Client: Our target is a MerR family transcriptional regulator from Moraxella osloensis, and the chain we have may be only one domain of it. MerR proteins typically bind DNA as dimers.
Target sequence: MNINEVAKLTELSPRQIRDYEKLGLLQTIQRTDSGYRVFSDTQLQRLKFIKHARDVGFSLAQIEALLALQDNKERSNAQVKALTRNHIDELSDKIHKMHCLHPADGG
Starting binder, a 78-residue minibinder: SLMKALIAVLIIKAFRKLIKMPGMSMEEIYERMPDEVEKEIDDFYSDPKLREEGKEMMRKELEENRDEYLEIIKDALN

Predicted complex (target, then binder):
């Protein structure tokens, strides 16, 4: 699977995919005999995960932490729940601040 | 595996979508979360076995932690 196919399936730009590769969020990408990048099914799922986490407001540092828990195999349900709870609390705070700090004077 | 982390992320995605909808009570948001997460699971996986595994994991997570999720939703609505 080439970078353009992966970009379509993940709704990421090729530039974003290359950036994630540079940041070490992907495993080593194989190449064809012709030198083209070949993305594995594992790397595709990893990119789809990154897309979903970015869509809900996870930072790249938080995504790296989630992937490290998975890769390290020392993951526990408690660690995943803690990251999820903290992120939901951040979203709740943003919504609460919108109610209190909303430009109500404008509208 | 990746599925557990994904289910956590998709629960957040459903939560974020539902709390933005006007006129939803805490109970209505909680009761609709499974349907919203199932849509995302179906979009992520093509394999029916993985879809069902993800849905079972999601429903177990929401049910076992119901009071925690209700409290989170309540806080988000206040």
């Amino acid at each position: 699977m080439n970078i353009n196919e992966v970009a379509k399936l993940t709704e990421l730009s090729p530039r974003q995919i290359r950036d994630y590769e540079k940041l070490g969020l992907l495993q080593t990408i194989q190449r064809t005999d012709s030198g083209y990048r070949v993305f594995s099914d594992t790397q595709l799922q990893r990119l789809k995960f990154i897309k979903h986490a970015r869509d809900v407001g996870f930072s790249l540092a938080q995504i790296e932490a989630l992937l490290a828990l998975q890769d390290n195999k020392e993951r526990s349900n408690a660690q995943v729940k803690a990251l999820t709870r903290n992120h939901i609390d951040e979203l709740s705070d943003k919504i609460h601040k919108m109610h209190c700090l909303h430009p109500a004077d404008g509208g | 595996s990746l599925m557990k982390a994904l289910i956590a992320v998709l629960i957040i995605k459903a939560f974020r979508k539902l709390i933005k909808m006007p006129g939803m009570s805490m109970e209505e948001i909680y009761e609709r979360m499974p349907d919203e997460v199932e849509k995302e699971i179906d979009d992520f996986y093509s394999d029916p076995k993985l879809r069902e595994e993800g849905k079972e994991m999601m429903r177990k997570e929401l049910e076992e932690n119901r009071d925690e999720y209700l409290e989170i939703i309540k806080d988000a609505l206040n």
What does the binding site look like?

Consultant: It is mostly helical. Phe49, Val56, Ile88 and Leu91 of the target offer greasy surface, His52 and Asn77 are polar, and Lys81 and Arg85 carry positive charge. The binder covers this with helix 1 and helix 3, while Phe44 reaches in from helix 2. Every structure and every binding effect we discuss is a computed prediction, not a measurement, so whether any design really binds is unknown.

Client: The first step puts isoleucine in place of Phe44 and methionine in place of Asn78. Phe44, on helix 2, packs against target Lys48 and His52, and its backbone hydrogen-bonds to Lys48. Asn78, at the tail, only grazes His96. Would this pair be considered an affinity-maturing change?

Consultant: No, it is predicted to erode affinity, so the starting design stays the reference. The variant's modelled placement is too uncertain to read new contacts from. Isoleucine lacks the aromatic ring that lies against His52, which may matter, but the two substitutions are not separated.

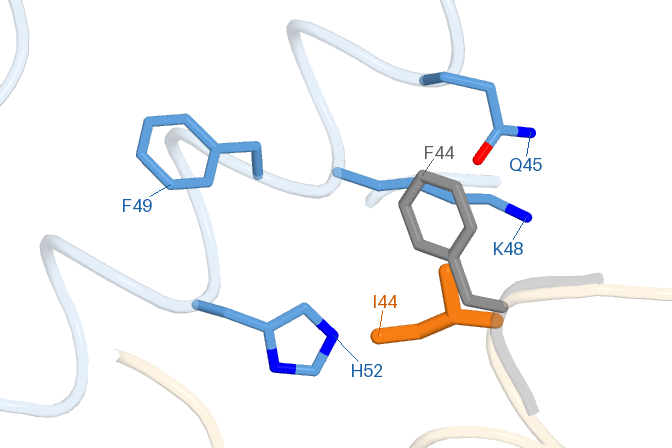
Isoleucine in place of binder Phe44, with the old side chain in gray, the new one in orange and target residues Gln45, Lys48, Phe49 and His52 in blue. Dashes in these pictures mark polar contacts in a single prediction; the discussion ignores those that don't recur across predictions.

Client: Next, arginine in place of Lys13 and lysine in place of Tyr45. Lys13, on helix 1, hydrogen-bonds to target His52 and packs on Val56; Tyr45 lightly meets Gln45. Should this variant bind worse than the reference?

Consultant: Yes, far worse by prediction, and the reference is unchanged. Again the model gives no trustworthy placement, so the contacts cannot explain the drop or say which substitution drives it.

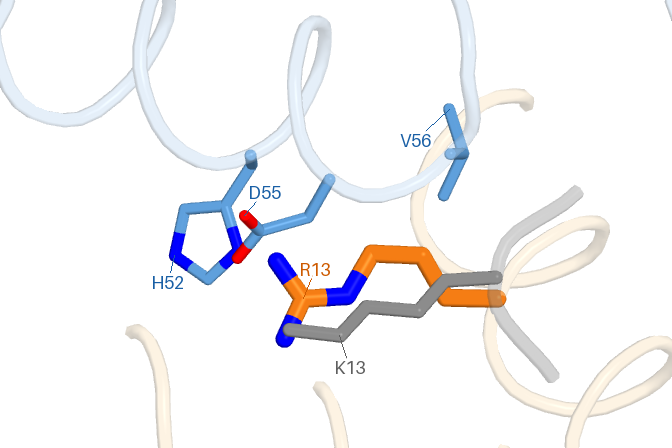
Arginine in place of binder Lys13, laid onto the earlier design's pose, with target residues His52, Asp55 and Val56.

Client: Now a single substitution, proline in place of Lys4, near the start of helix 1. Lys4 packs on target Asn77 and hydrogen-bonds to it. Does the change favour binding or disfavour it?

Consultant: It favours predicted binding, and proline 4 is carried forward in the new reference. The contacts do not show why: Pro4 merely grazes target Val80, and Leu2 loses its packing on Phe49. One inference is that proline, which has no backbone hydrogen to donate, is easily accommodated in a helix's first turn.

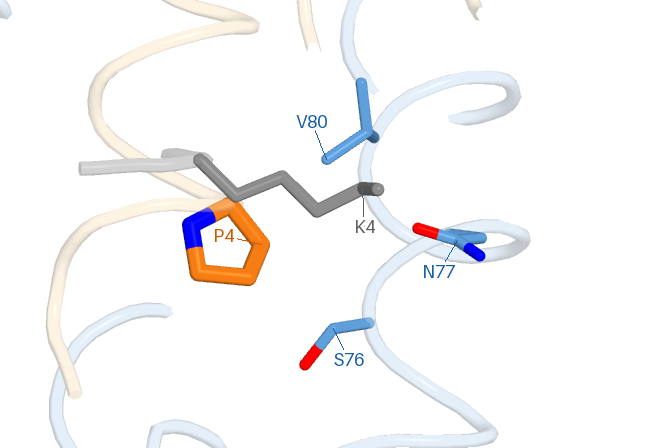
Proline in place of binder Lys4, with target residues Ser76, Asn77 and Val80.

Client: The following step puts glutamine in place of both Leu2 and Glu40. Leu2 now packs on target Arg46, and Glu40, on helix 2, lightly meets His52. Is this pair affinity-maturing?

Consultant: No, predicted affinity falls, and the reference stands. Gln2 moves to target Gln70, packing there and hydrogen-bonding through its backbone, while Gln40 holds nothing steadily. Elsewhere Glu61 gains packing on Lys81, and Tyr69 on Ile88. Swapping a greasy side chain for a polar one at position 2 may cost more than these contacts return, though the pair leaves that open.

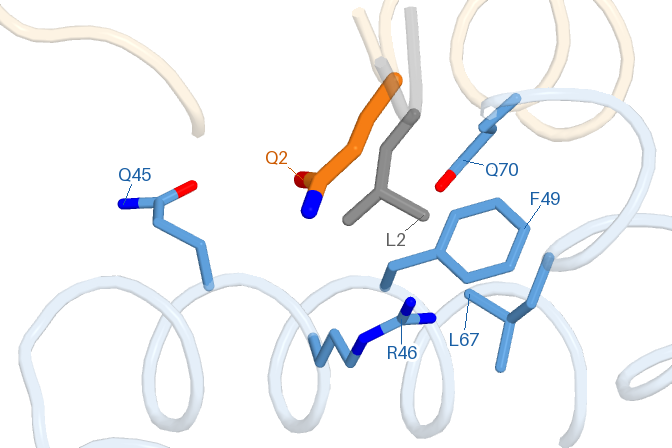
Glutamine in place of binder Leu2, with target residues Gln45, Arg46, Phe49, Leu67 and Gln70.

Client: Then proline in place of Ile72, well inside helix 3, where the isoleucine packs on target Arg85 and Ile88. We need to decide what to keep: should this one bind worse than the reference?

Consultant: Yes, it is predicted to bind worse, so Ile72 stays. Pro72 still touches Ile88 and its backbone hydrogen-bonds to Ser92, but the Arg85 packing goes. Tyr69 and Ala76 pick up contacts with Ile88 and His96. Proline suits the middle of a helix poorly, which probably outweighs those gains.

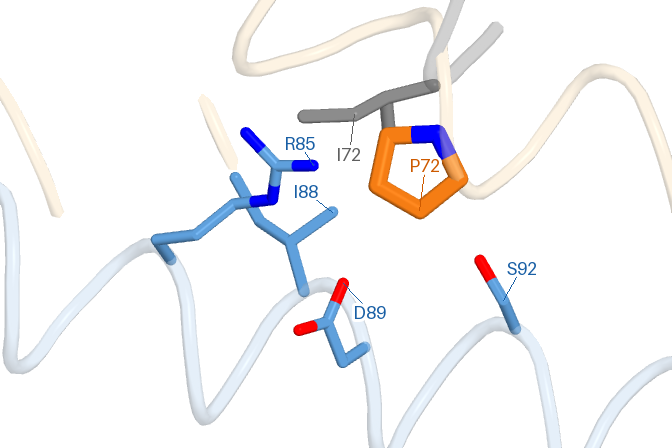
Proline in place of binder Ile72, with target residues Arg85, Ile88, Asp89 and Ser92.

Client: The next step combines leucine in place of Arg16 with asparagine in place of Met26. Arg16, on helix 1, packs on target Val56 and Leu91, and its side chain hydrogen-bonds to the backbone of Asp55. Met26 has no steady target contact. Does the pair favour binding?

Consultant: It does, by prediction, and both substitutions enter the reference. Leu16 gives up the hydrogen bond but keeps the packing on Val56 and Leu91. On helix 3, Glu61 gains a salt bridge with Arg85 and packing on Lys81, and Asn65 hydrogen-bonds to Arg85. An uncharged, greasy side chain plausibly suits the Val56 and Leu91 surface better, but the share due to position 26 is unknown.

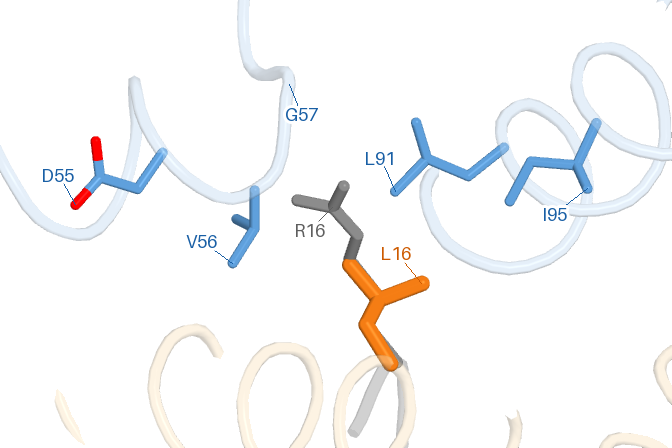
Leucine in place of binder Arg16, with target residues Asp55, Val56, Gly57, Leu91 and Ile95.

Client: Arginine in place of Lys13 returns, this time alone. The lysine hydrogen-bonds to target His52 and packs on His52 and Val56. Would it mature affinity now?

Consultant: No, it is predicted to erode affinity severely, and Lys13 stays. On paper the local contacts look good: Arg13 keeps the His52 hydrogen bond and the Val56 packing, and adds a salt bridge with Asp55. Glu61, however, loses its contacts with Lys81 and Arg85. The local picture does not explain the size of the drop, but the result agrees with the earlier pair containing this substitution.

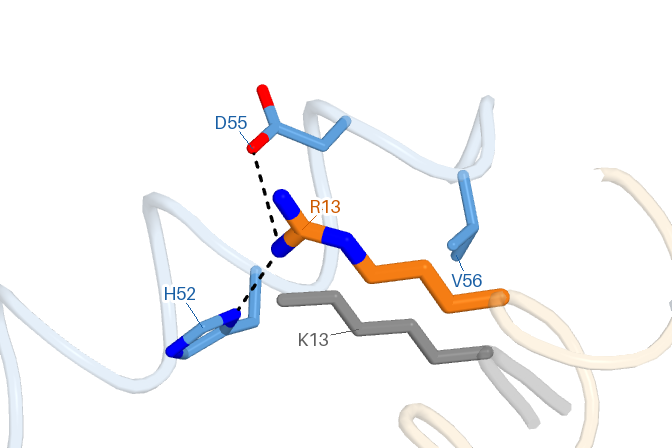
Arginine in place of binder Lys13, with target residues His52, Asp55 and Val56.

Client: Next come phenylalanine in place of Tyr30 and aspartate in place of Asn65. Tyr30 has no steady target contact; Asn65, on helix 3, packs on and hydrogen-bonds to target Arg85. Should this variant bind worse than the reference?

Consultant: No, it is predicted to bind far better, and both substitutions are carried forward. Asp65 forms salt bridges with Lys81 and Arg85. Ala5 also gains a backbone hydrogen bond to Gln70, Phe15 reaches Ile95 and Ile72 packs on Arg85, while Glu61 leaves Lys81. A negative charge between two positive ones is the likely reason, though Phe30 may contribute.

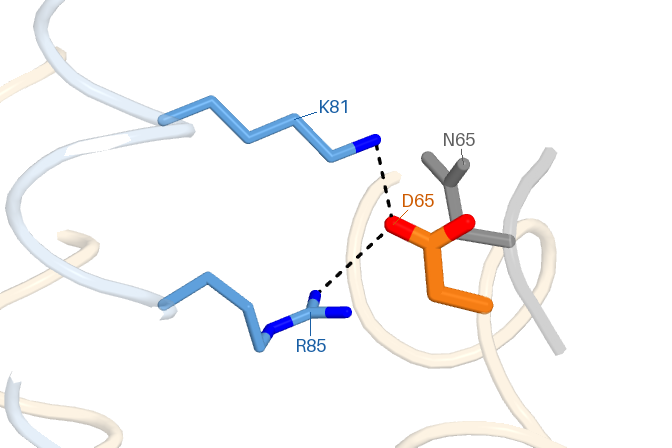
Aspartate in place of binder Asn65, with target residues Lys81 and Arg85.

Client: Position 2 comes up again, with phenylalanine in place of Leu2, which packs on target Arg46 and Gln70. Does that favour binding or disfavour it?

Consultant: It disfavours it strongly in the predictions, so Leu2 remains. Phe2 actually touches more, packing on Gln45, Phe49 and Gln70 with a backbone hydrogen bond to Gln70. But Pro4 and Ala5 lose their contacts with Gln70, and Ile72 leaves Arg85. The larger ring may be crowding out its neighbours.

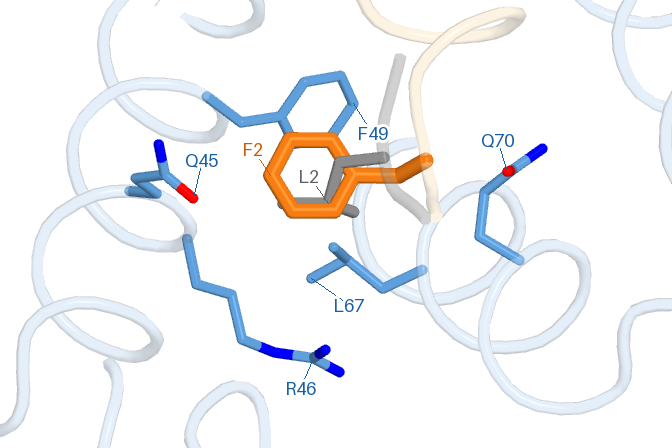
Phenylalanine in place of binder Leu2, with target residues Gln45, Arg46, Phe49, Leu67 and Gln70.

Client: Now histidine in place of Asp65, the residue that bridges target Lys81 and Arg85. Is that affinity-maturing?

Consultant: No, predicted affinity drops sharply, and Asp65 stays. His65 just grazes Lys81. Leu2, Ile12 and Tyr69 gain packing on Phe49, His87 and Ile88, but Ala5 and Ile72 lose backbone hydrogen bonds and Phe15 loses Ile95. Losing the negative charge beside two basic residues is the simplest explanation.

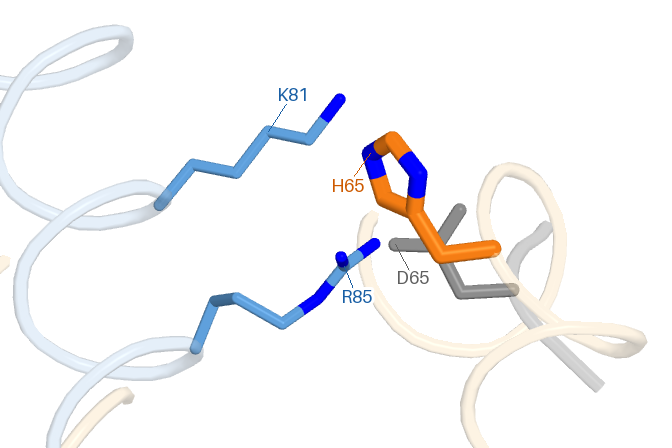
Histidine in place of binder Asp65, with target residues Lys81 and Arg85.

Client: The next pair is leucine in place of Phe15 and phenylalanine in place of Tyr69. Phe15, on helix 1, packs on target Ile88, Ser92 and Ile95; Tyr69, on helix 3, lightly meets Arg85 and Ile88. Should we expect weaker binding than the reference?

Consultant: Yes, weaker by prediction, and the reference holds. Leu15 keeps no steady contact, while Phe69 packs on Arg85. Ala5 loses its backbone bond to Gln70, and Ile72 loses both Arg85 and Ser92. Leucine may be too small to replace the ring at position 15, but the pair does not prove it.

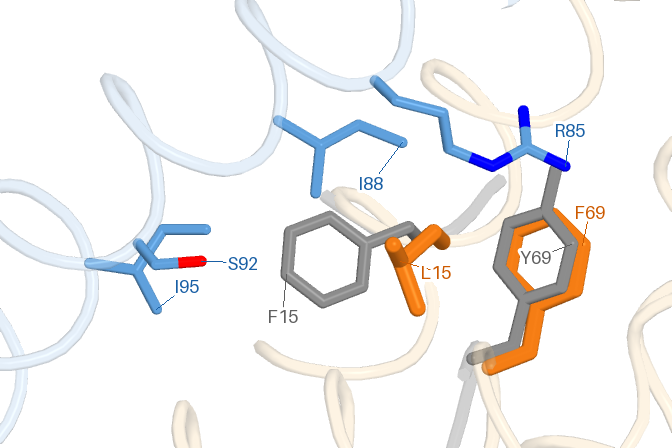
Leucine in place of binder Phe15 and phenylalanine in place of Tyr69, with target residues Arg85, Ile88, Ser92 and Ile95.

Client: Then threonine in place of Ala5 and glutamine in place of Ile12, both on helix 1. Ala5 packs on target Phe49 and Gln70 and hydrogen-bonds to Gln70 through its backbone. Ile12 packs on Val56, Phe58, Thr84 and Ile88. Favourable or not?

Consultant: Decidedly unfavourable in the predictions; neither is kept. Thr5 packs on Phe49, Leu66 and Gln70 but loses the backbone bond. Gln12 bonds to the backbone of Thr84 and touches Phe58, His87 and Ile88, yet leaves Val56. Pro4, Ala8 and Phe15 each lose a contact too. A polar side chain in a greasy pocket is a plausible cause, with the threonine's share unresolved.

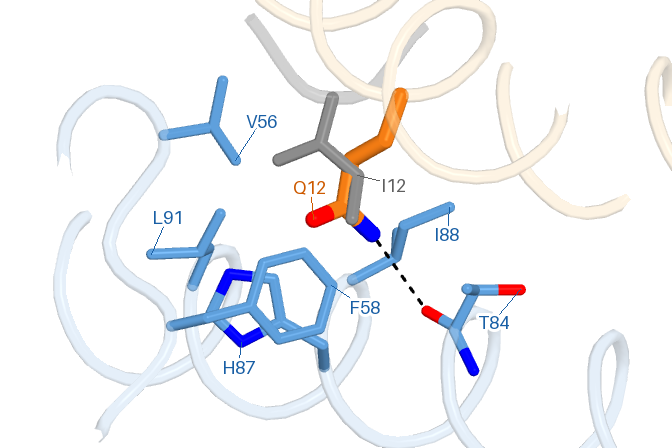
Glutamine in place of binder Ile12, with target residues Val56, Phe58, Thr84, His87, Ile88 and Leu91.

Client: Leucine in place of Phe15 appears again, now with asparagine in place of Asp65. The phenylalanine packs on target Ile88, Ser92 and Ile95, and the aspartate bridges Lys81 and Arg85. Would this mature affinity?

Consultant: No, it is predicted to erode affinity heavily, and the reference stays. Leu15 only skims Ile88, and Asn65 keeps one hydrogen bond, to Lys81. Leu16 gains Ile95 and Asp75 a backbone bond to His96, but Ala5 and Ala76 lose theirs to Gln70 and Ser92. Lost ring and lost charge both fit the result, and the pair cannot apportion it.

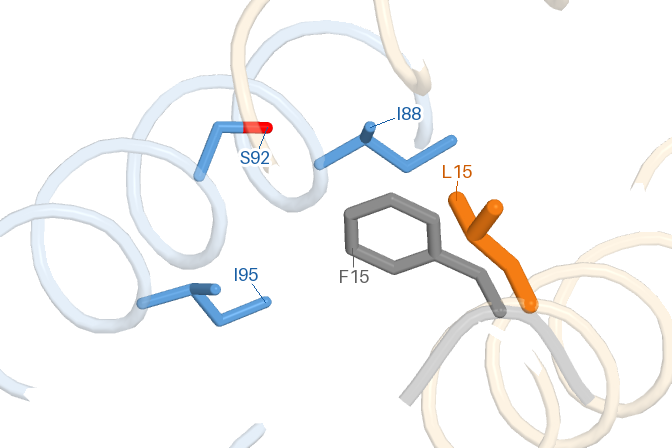
Leucine in place of binder Phe15, with target residues Ile88, Ser92 and Ile95.

Client: What about glutamine in place of Phe15 with tryptophan in place of Tyr69? The old contacts are as before: Phe15 on target Ile88, Ser92 and Ile95, and Tyr69 lightly on Arg85 and Ile88. Worse than the reference?

Consultant: Yes, far worse by prediction, so both original residues stay. Gln15 makes no steady contact, though Trp69 packs on Ile88. Pro4 and Ala5 lose contacts with Gln70, and Ile72 loses its backbone bond to Ser92. Polar glutamine is a poor match for Ile88 and Ile95, though tryptophan's effect is not isolated.

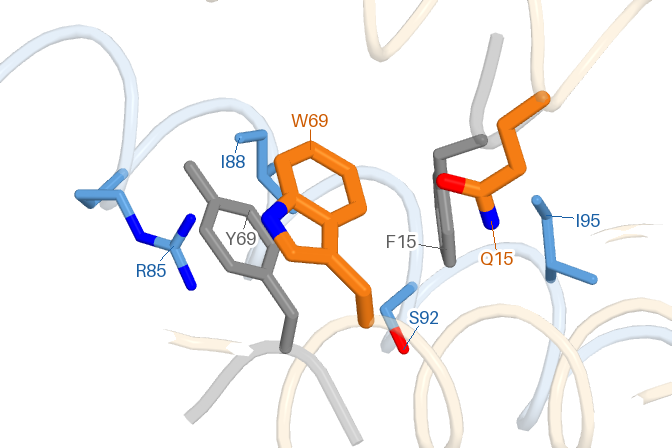
Glutamine in place of binder Phe15 and tryptophan in place of Tyr69, with target residues Arg85, Ile88, Ser92 and Ile95.

Client: The next step swaps charges: glutamate in place of Lys13 and lysine in place of Glu68. Lys13 hydrogen-bonds to target His52 and packs on Val56; Glu68, on helix 3, forms a salt bridge with Arg85. Does this favour binding?

Consultant: No, it is predicted to disfavour it, and neither is kept. Glu13 retains both contacts but sits near Asp55, which has the same charge. Lys68 skims Arg85 and Asp89 without a salt bridge. Ala5, Phe15 and Phe44 also lose contacts. Like charges brought together at both sites may explain the loss, in unknown proportion.

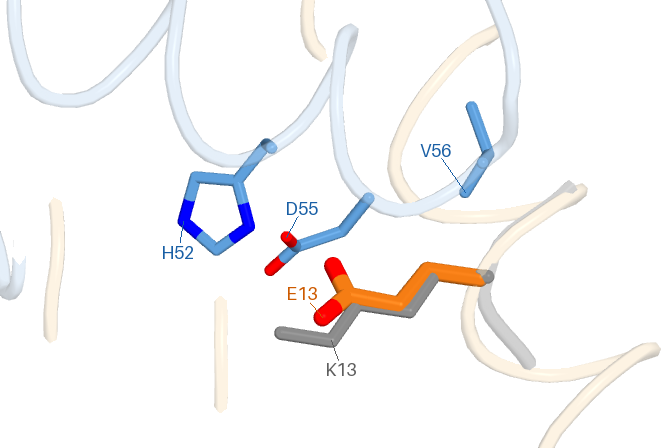
Glutamate in place of binder Lys13, with target residues His52, Asp55 and Val56.

Client: Now isoleucine in place of both Phe15 and Leu16. Phe15 packs on target Ile88, Ser92 and Ile95, Leu16 on Val56 and Leu91. Is this affinity-maturing?

Consultant: No, predicted affinity falls steeply, and the reference is unchanged. Ile15 holds no steady contact, and Ile16 keeps Val56 but loses Leu91. Backbone hydrogen bonds from Ala5, Ile72 and Ala76 vanish as well. Greasiness alone seems insufficient here; side-chain size and shape probably matter.

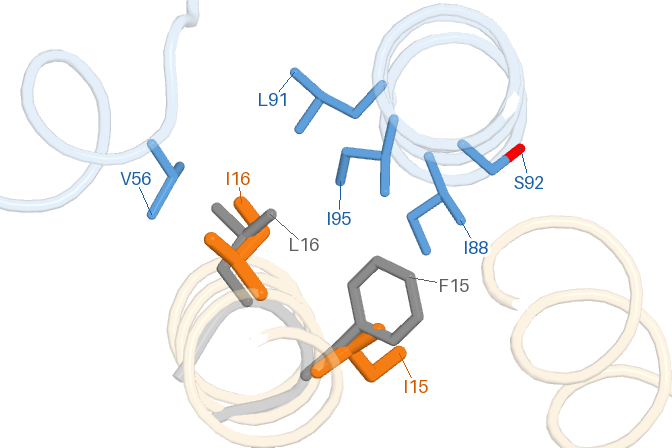
Isoleucine in place of binder Phe15 and Leu16, with target residues Val56, Ile88, Leu91, Ser92 and Ile95.

Client: And aspartate in place of Leu16 with lysine in place of Asn78? Leu16 packs on target Val56 and Leu91, and the backbone of Asn78 hydrogen-bonds to His96. Should it bind worse than the reference?

Consultant: Yes, far worse by prediction, and neither is adopted. Asp16 grazes Leu91, and Lys78 skims Ala104. Leu2 and Ile12 gain packing on Phe49 and His87, but Ala5, Phe15 and Glu61 lose contacts with Gln70, Ile95 and Arg85. A charged side chain against greasy Val56 and Leu91 is the likely problem, with lysine 78 a possible contributor.

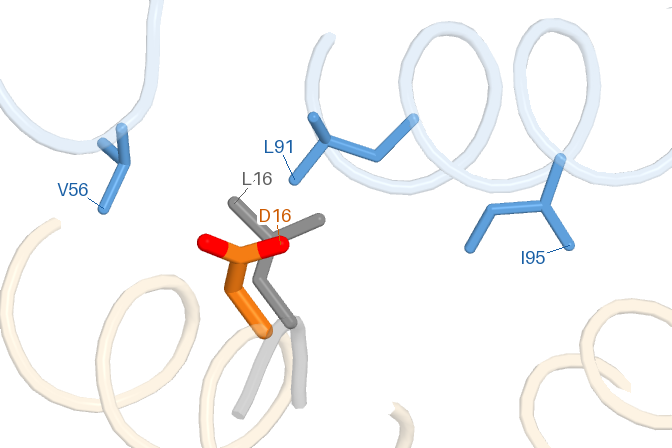
Aspartate in place of binder Leu16, with target residues Val56, Leu91 and Ile95.

Client: Which design stands as the overall best?

Consultant: The reference reached with aspartate 65. Against the starting binder it has proline 4, leucine 16, asparagine 26, phenylalanine 30 and aspartate 65, and it is predicted to bind far better.
Final binder sequence: SLMPALIAVLIIKAFLKLIKMPGMSNEEIFERMPDEVEKEIDDFYSDPKLREEGKEMMRKELEEDRDEYLEIIKDALN

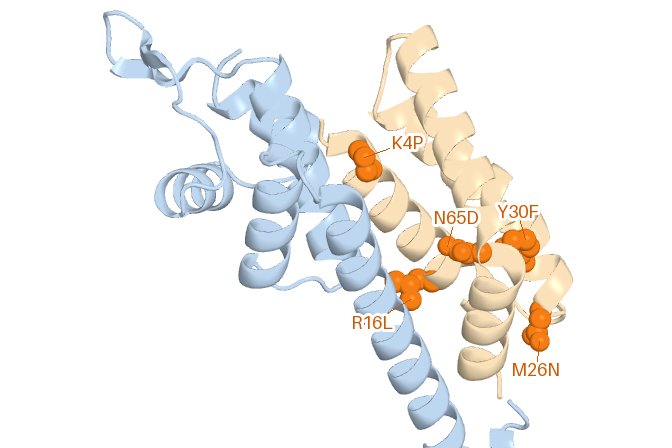
The whole final complex, with the target in pale blue, the binder in pale orange and the side chains that differ from the start as orange spheres.

Client: So what does this target want from a binder?

Consultant: The predictions favor a greasy helix 1 and an acidic helix 3. Position 2 favors leucine: larger phenylalanine alone does badly, and glutamine fares worse in a pair. Position 4 accepts proline, whereas proline inside helix 3 at position 72 costs binding, so isoleucine belongs there.

Isoleucine at 12, phenylalanine at 15 and leucine at 16 cover Val56, Ile88, Leu91 and Ile95 of the target. Every replacement tried for Phe15 lowers the prediction, as do isoleucine and aspartate at 16, but all of these came in pairs. Phe44 on helix 2 also looks worth keeping, with the same caution.

Position 13 favors lysine specifically. Arginine alone does badly despite its matching charge, so charge is not the whole story there.

On helix 3, aspartate 65 faces Lys81 and Arg85, and histidine in its place is clearly disfavored. Glu61 and Glu68 add salt bridges to Arg85, though neither has been tested alone. Avoid polar or charged side chains against the greasy surface, avoid losing negative charge near Lys81 and Arg85, and don't judge a substitution by its new contacts alone: several variants gain some and are still predicted to bind worse.